The starting design is a nanobody of 121 residues set against a bacterial endonuclease, and it sits on a largely helical face of the enzyme. All structures and binding effects described here are computed, not measured. Residues are numbered sequentially along each chain, not by an antibody scheme.

Target sequence: MYFVYILRSRKDNNVYIGITSDIERRLKQHNSGKNLSTKYRTPFDLIYSEKTENRVDARNREKYFKSGVGREWIRDNMRP

Starting design: QVQLQESGGGVVGPGGSLRLACAFSGRTFSDYDMAWFRQTPGEERDFVAAISAKSGRTSYGDFVEGRFTITRDNAKNTVNLQMNFLKPEDTADYYCAAIEARPIGTPPIYWGQGTQVTVSS

Here is the predicted structure of the unmutated complex.
Amino acid sequence: MYFVYILRSRKDNNVYIGITSDIERRLKQHNSGKNLSTKYRTPFDLIYSEKTENRVDARNREKYFKSGVGREWIRDNMRP
Amino acid sequence: QVQLQESGGGVVGPGGSLRLACAFSGRTFSDYDMAWFRQTPGEERDFVAAISAKSGRTSYGDFVEGRFTITRDNAKNTVNLQMNFLKPEDTADYYCAAIEARPIGTPPIYWGQGTQVTVSS
Repeated sequence: MYFVYILRSRKDNNVYIGITSDIERRLKQHNSGKNLSTKYRTPFDLIYSEKTENRVDARNREKYFKSGVGREWIRDNMRP
Repeated sequence: QVQLQESGGGVVGPGGSLRLACAFSGRTFSDYDMAWFRQTPGEERDFVAAISAKSGRTSYGDFVEGRFTITRDNAKNTVNLQMNFLKPEDTADYYCAAIEARPIGTPPIYWGQGTQVTVSS
């Protein structure tokens, strides 16, 4: 079981998109400041999650969300 | 149920061009963002291009390098991928995808069955 998740940084108000098997653990990792890609953007709020059947489906969904069209979709359908 | 049917794949020499088409049916086409992905055997699908239902904004994967153009035709319920300056590394199965632009709940990605593009060296 996998998830696509979207975080919003309270510091810069921009999103981070990822996949994981464990959202709670992953959010704690991001907010601990130990992740190089996000350490200067903490703290984060989880604003969206989506369960998928497997990692491949999560990965395809993540790739869509990271595109400009996918980011437009996020802005139109997500709230702070 | 959304149904997607790709066409236009084939064999072409390096530097050549192909135009892929995807026919959409079963729902209201103008409610869907449309995308193309590609896949080689044993690898994950790669994002190729997307076009927004709402704004008409387009997005491309980095490897596209300005060579491909995605368009949509709401009158014909089709999305197209014009592929120019094709390279052997563009050889793949190309998949059409649809994503509901304003969903209630969590929308799936709808996939076509794919069309093969082969760029012979």

The binder's framework covers a basic patch, with E44 forming salt bridges to target R55, R59 and K63, and D46 to K63. CDR2 lies over target G68, V69, E72 and D76, while CDR3 runs along target R61, Y64, W73 and N77. From CDR1, D33 hydrogen-bonds to target Y64. Each step edits the best design so far, called the reference, and is compared with it.

## Step 1: A50K

In CDR2, A50K replaces a methyl group that rests against target V69. The variant is a far poorer predicted binder, and no reliable pose emerges. Lysine is long and charged, and probably finds neither room nor an acidic partner beside the valine.

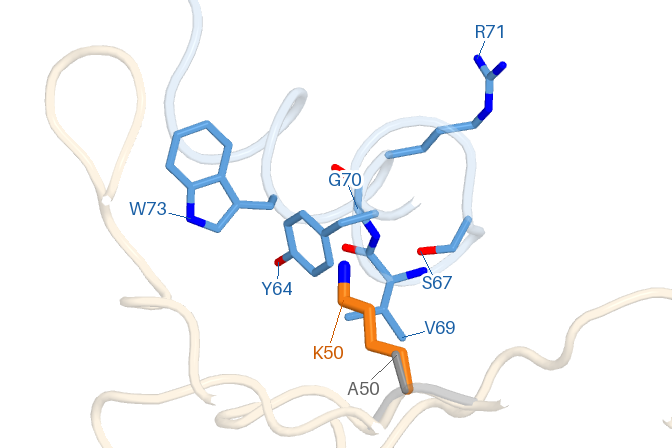
A50K laid onto the reference pose near target Y64, S67 and V69, with the old side chain gray, the new one orange and target residues blue. Here and below, any dashes link polar atoms that lie close in one sampled model; a bond that most other predictions lack is treated as absent in the text.

## Step 2: S52Y/P107Q

Binder S52, in CDR2, touches target V69 and hydrogen-bonds to E72, while P107, in CDR3, lies against target W73. The predicted effect of S52Y/P107Q is strongly negative, and the binder's placement becomes uncertain. Tyrosine may crowd the serine's site, and glutamine may cover tryptophan less well than a proline ring does, but the two effects cannot be separated.

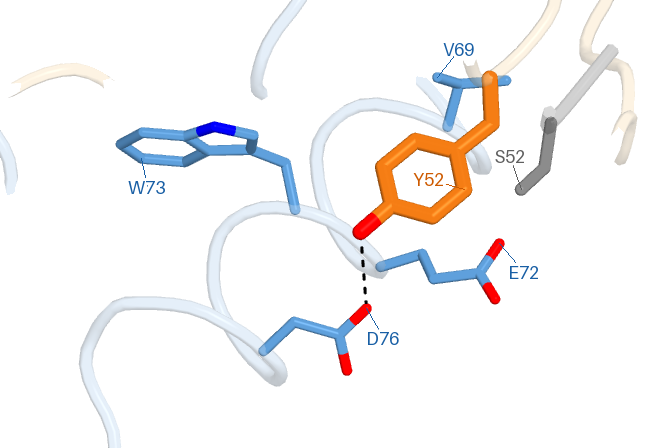
S52Y with target V69, E72, W73 and D76.

## Step 3: S52D/R57M

S52D changes the same hydrogen-bonding serine. R57M, also in CDR2, removes an arginine that leans on target G68 and lies near the like charge of R75. The pair comes out far behind in the prediction, without a dependable pose. Aspartate would face the negative charge of target E72, which may outweigh any relief of repulsion from R75.

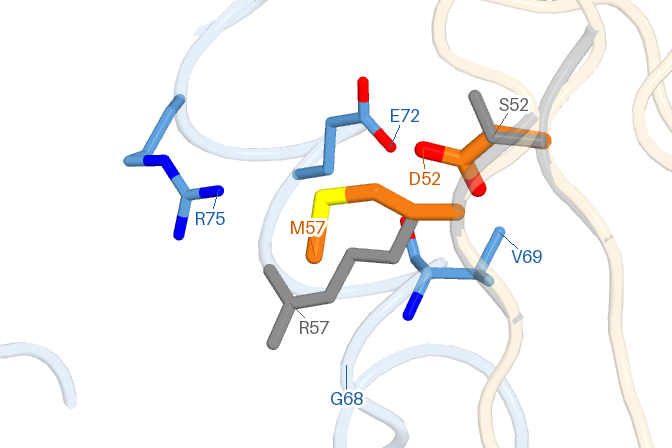
S52D/R57M laid onto the reference pose beside target G68, V69, E72 and R75.

## Step 4: I109L

I109L exchanges one isomer for another in CDR3, where the isoleucine packs against target R61. The result is a poorer predicted binder whose position is unresolved. Size and hydrophobicity are preserved, so the branching of the side chain may matter, either for fit or for the shape of the loop.

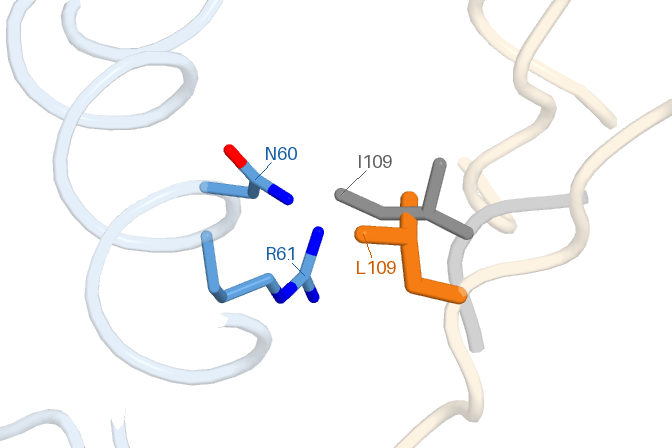
I109L with target N60 and R61.

## Step 5: E100D/P103Y

Both edits in E100D/P103Y fall in CDR3 beside target W73, which E100 hydrogen-bonds through the backbone and P103 packs against. The predicted effect is large and negative, and no trustworthy complex is obtained. Aspartate could keep a backbone bond in principle, whereas tyrosine adds bulk and removes proline's restraint on the loop. This step alone cannot assign the loss.

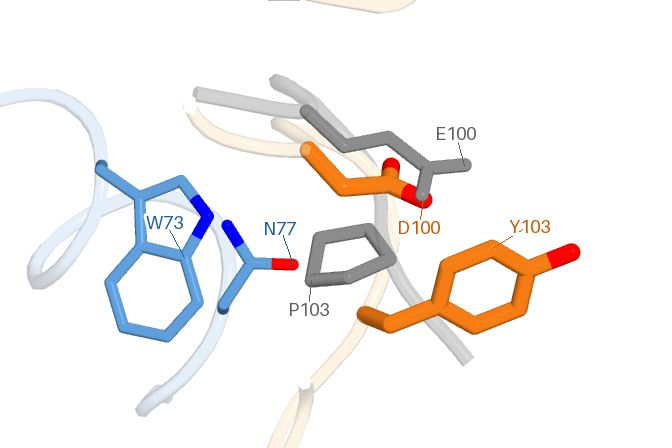
E100D/P103Y with target W73 and N77.

## Step 6: S52D/A101I

Here S52D, at the serine bonded to target E72, is paired with A101I, at a CDR3 alanine that makes backbone hydrogen bonds to target W73 and N77. The variant falls far behind in the prediction and has no settled pose. Repulsion between aspartate and E72 would fit both this step and step 3, although the bulkier isoleucine could also disturb the backbone bonds.

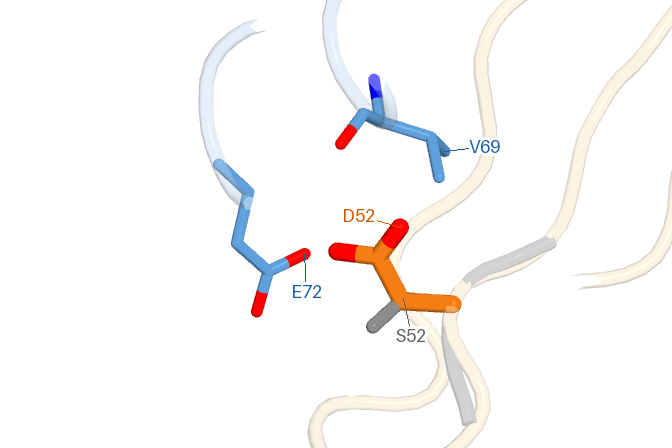
S52D laid onto the reference pose next to target V69 and E72.

## Step 7: R57I

R57I alters only the binder arginine that lies on target G68 and close to R75. It gives a poorer predicted binder, with no convincing placement. Removing the like charge is therefore not enough to help. The arginine may contribute more through its reach, or its attraction to nearby target E72, than it loses to R75.

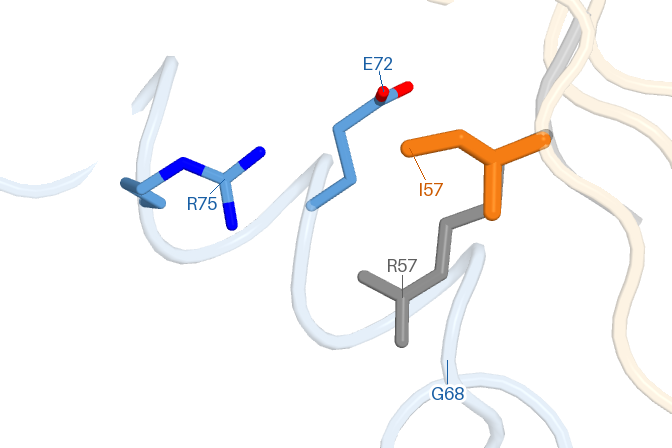
R57I with target G68, E72 and R75.

## Step 8: R57E/I99W

R57E reverses the charge beside target G68 and R75, and I99W enlarges a CDR3 residue that rests on target Y64. Together they have a strongly negative predicted effect and leave the pose undetermined. Glutamate might attract R75 but would also approach target E72, and tryptophan may be too large for the space at Y64. Either could be responsible.

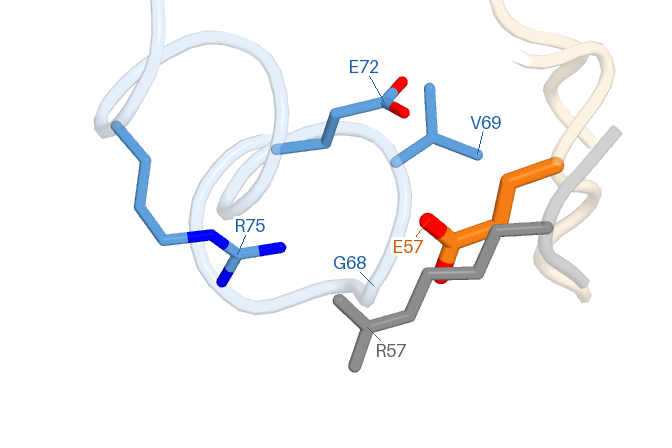
R57E with target G68, V69, E72 and R75.

## Step 9: A50V

A50V adds two methyl groups to the binder alanine that touches target V69. The variant comes out behind in the prediction, and its pose is not reliable. Valine is uncharged, so alongside step 1 this suggests that space is limiting at position 50.

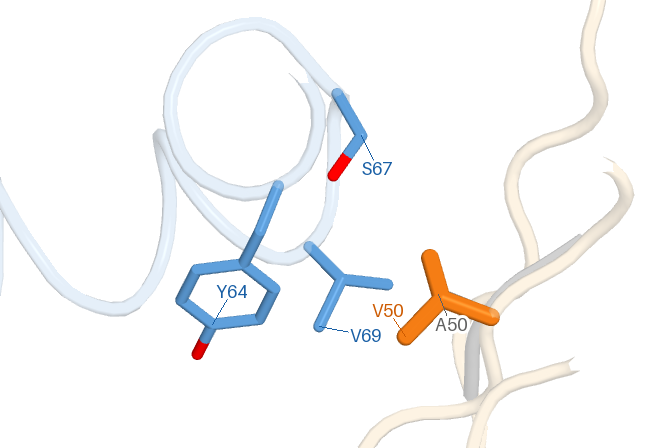
A50V with target Y64, S67 and V69.

## Step 10: K54R

In CDR2, K54R keeps the positive charge of a lysine that forms a salt bridge with target D76. The variant is a better predicted binder and becomes the reference. R54 packs against both target E72 and D76 and forms salt bridges with them, while binder R102 gains a hydrogen bond to the backbone of D76. These acids lie about a helical turn apart, and arginine's broad guanidinium group probably spans them more readily than lysine's amine.

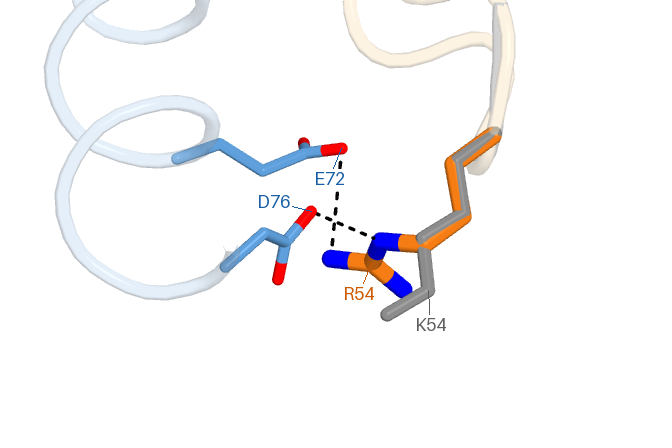
K54R with target E72 and D76.

## Step 11: I51N/R57L

With R54 in place, I51N/R57L changes a CDR2 isoleucine that only grazes target V69, along with the arginine beside target G68 and R75. The predicted effect is negative. N51 remains marginal to the interface, L57 packs against target V69 and E72, and binder R102 loses its bond to D76. As in step 7, a hydrophobic residue may be a poor substitute for the charge at 57, though asparagine at 51 could also unsettle the loop.

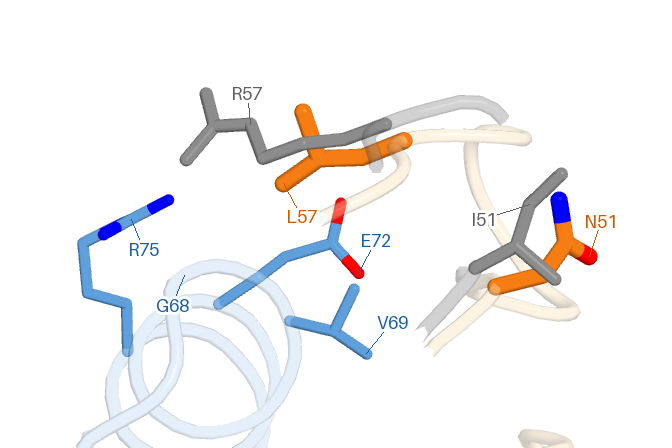
I51N/R57L with target G68, V69, E72 and R75.

## Step 12: P103Y

P103Y now appears alone, replacing the CDR3 proline that lies on target W73. It yields a much poorer predicted binder that cannot be placed with confidence. This edit could thus account for the loss in step 5, leaving the effect of E100D unknown. Proline's compact ring and fixed backbone seem to suit W73 better than a large aromatic side chain.

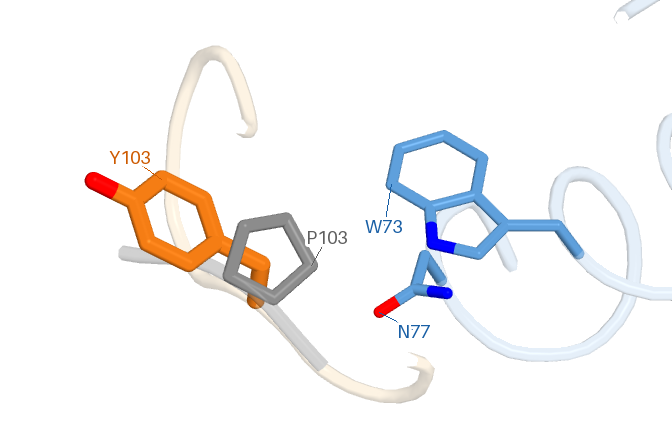
P103Y with target W73 and N77.

## Step 13: E100P/I104V

In CDR3, E100P/I104V changes the glutamate with a backbone hydrogen bond to target W73 and an isoleucine with no consistent target contact. The pair comes out far ahead in the prediction and is carried forward as the reference. P100 keeps the backbone bond, and V104 still makes no lasting contact. Binder P103 now also packs on target N77, and P108 on R61, while binder R102 loses its bond to D76 and T106 leaves the strand residue E50 of the target. Proline may hold the loop in a shape that fits the helical surface, but neither edit is tested alone.

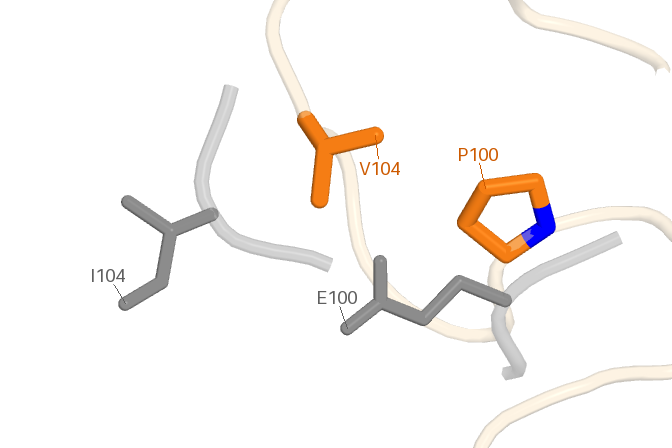
E100P/I104V, with no target residue close enough to be drawn.

## Step 14: A50V

A50V is tried on the new reference, where the alanine still sits against target V69. The predicted effect is strongly negative. V50 contacts both target Y64 and V69, and binder S52 picks up contact with V69, but binder D33 loses its packing there. The larger side chain appears to rearrange a snug site, which would agree with steps 1 and 9.

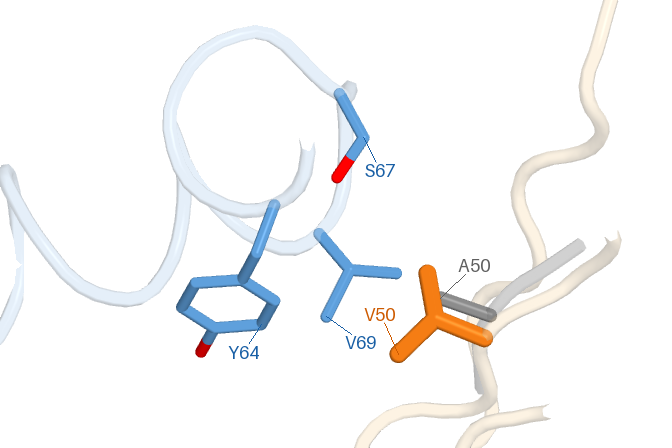
A50V with target Y64, S67 and V69.

## Step 15: I51Q/S59T

I51Q/S59T alters the binder isoleucine at the fringe of target V69 and a CDR2 serine that hydrogen-bonds to the backbone of target G68 and V69. This variant is a poorer predicted binder. Q51 stays peripheral, and T59 packs on G68 and V69 without the hydrogen bonds. Binder S52 gains contact with V69, while framework F37 loses contact with target N60. Threonine's methyl group may keep its hydroxyl from the backbone, although a cost from the polar residue at 51 is also possible.

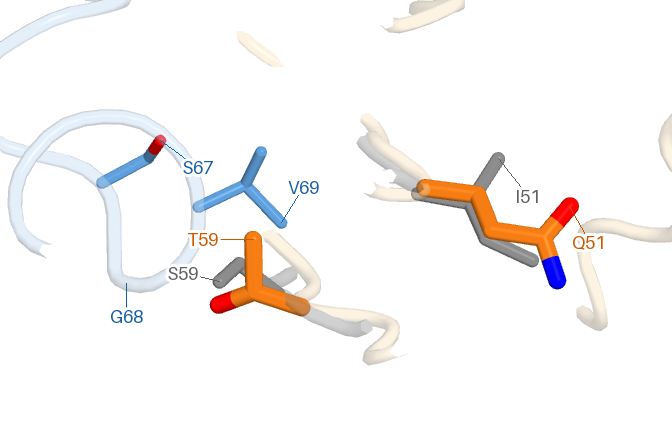
I51Q/S59T with target S67, G68 and V69.

## Step 16: R57K/T58N

In the current reference, binder R57 forms a salt bridge with target E72 while remaining near R75, and T58 makes only glancing contact with target V69. R57K/T58N comes out about level in the prediction, so the reference stands. K57 lies on G68, still near R75 but without the salt bridge. N58 stays marginal, and binder S59 gains packing on V69. Retaining a long, positive side chain may explain why this change is tolerated where the other replacements at 57 are not.

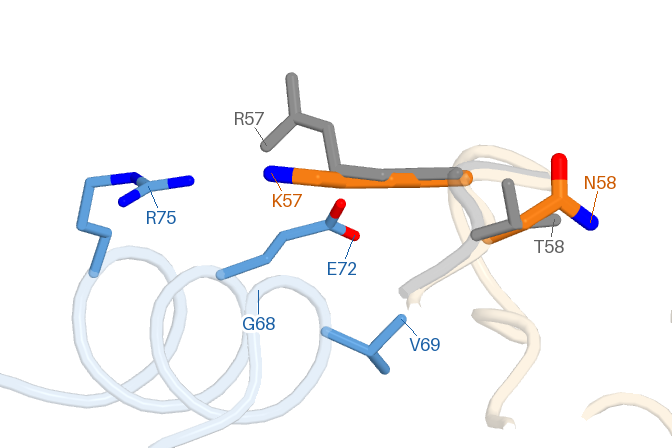
R57K/T58N with target G68, V69, E72 and R75.

## What the target asks of a binder

The best design overall is that of step 13, carrying K54R/E100P/I104V. It is a far better predicted binder than the start, and its interface is modelled with confidence.

Final design: QVQLQESGGGVVGPGGSLRLACAFSGRTFSDYDMAWFRQTPGEERDFVAAISARSGRTSYGDFVEGRFTITRDNAKNTVNLQMNFLKPEDTADYYCAAIPARPVGTPPIYWGQGTQVTVSS

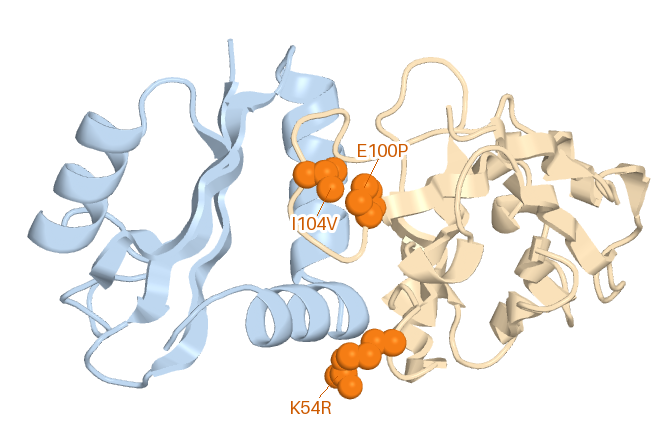
The whole final complex, with the target pale blue, the binder pale orange and the side chains that differ from the start as orange spheres.

The predictions favor positive charge facing target E72 and D76: arginine at binder position 54, and arginine or perhaps lysine at 57, despite the nearby target R75. Around target G68, V69 and E72 they favor small binder residues, with alanine at 50 and hydrogen-bonding serines at 52 and 59. Extra bulk at 50 and a hydrophobic residue at 57 are disfavored. So are variants with an acid near E72 or a polar residue at 51, although those edits occur only in pairs.

Along target W73, N77 and R61, the predictions favor a proline-rich CDR3 that keeps the backbone hydrogen bonds at 100 and 101, with P100 and V104 adopted together. Proline is preferred to tyrosine at 103, and isoleucine to leucine at 109. Binder E44 and D46 on the target's basic patch, and D33 on target Y64, persist in the final model but are never varied. Throughout, the computed outcomes favor matched charge and close fit over added side-chain bulk.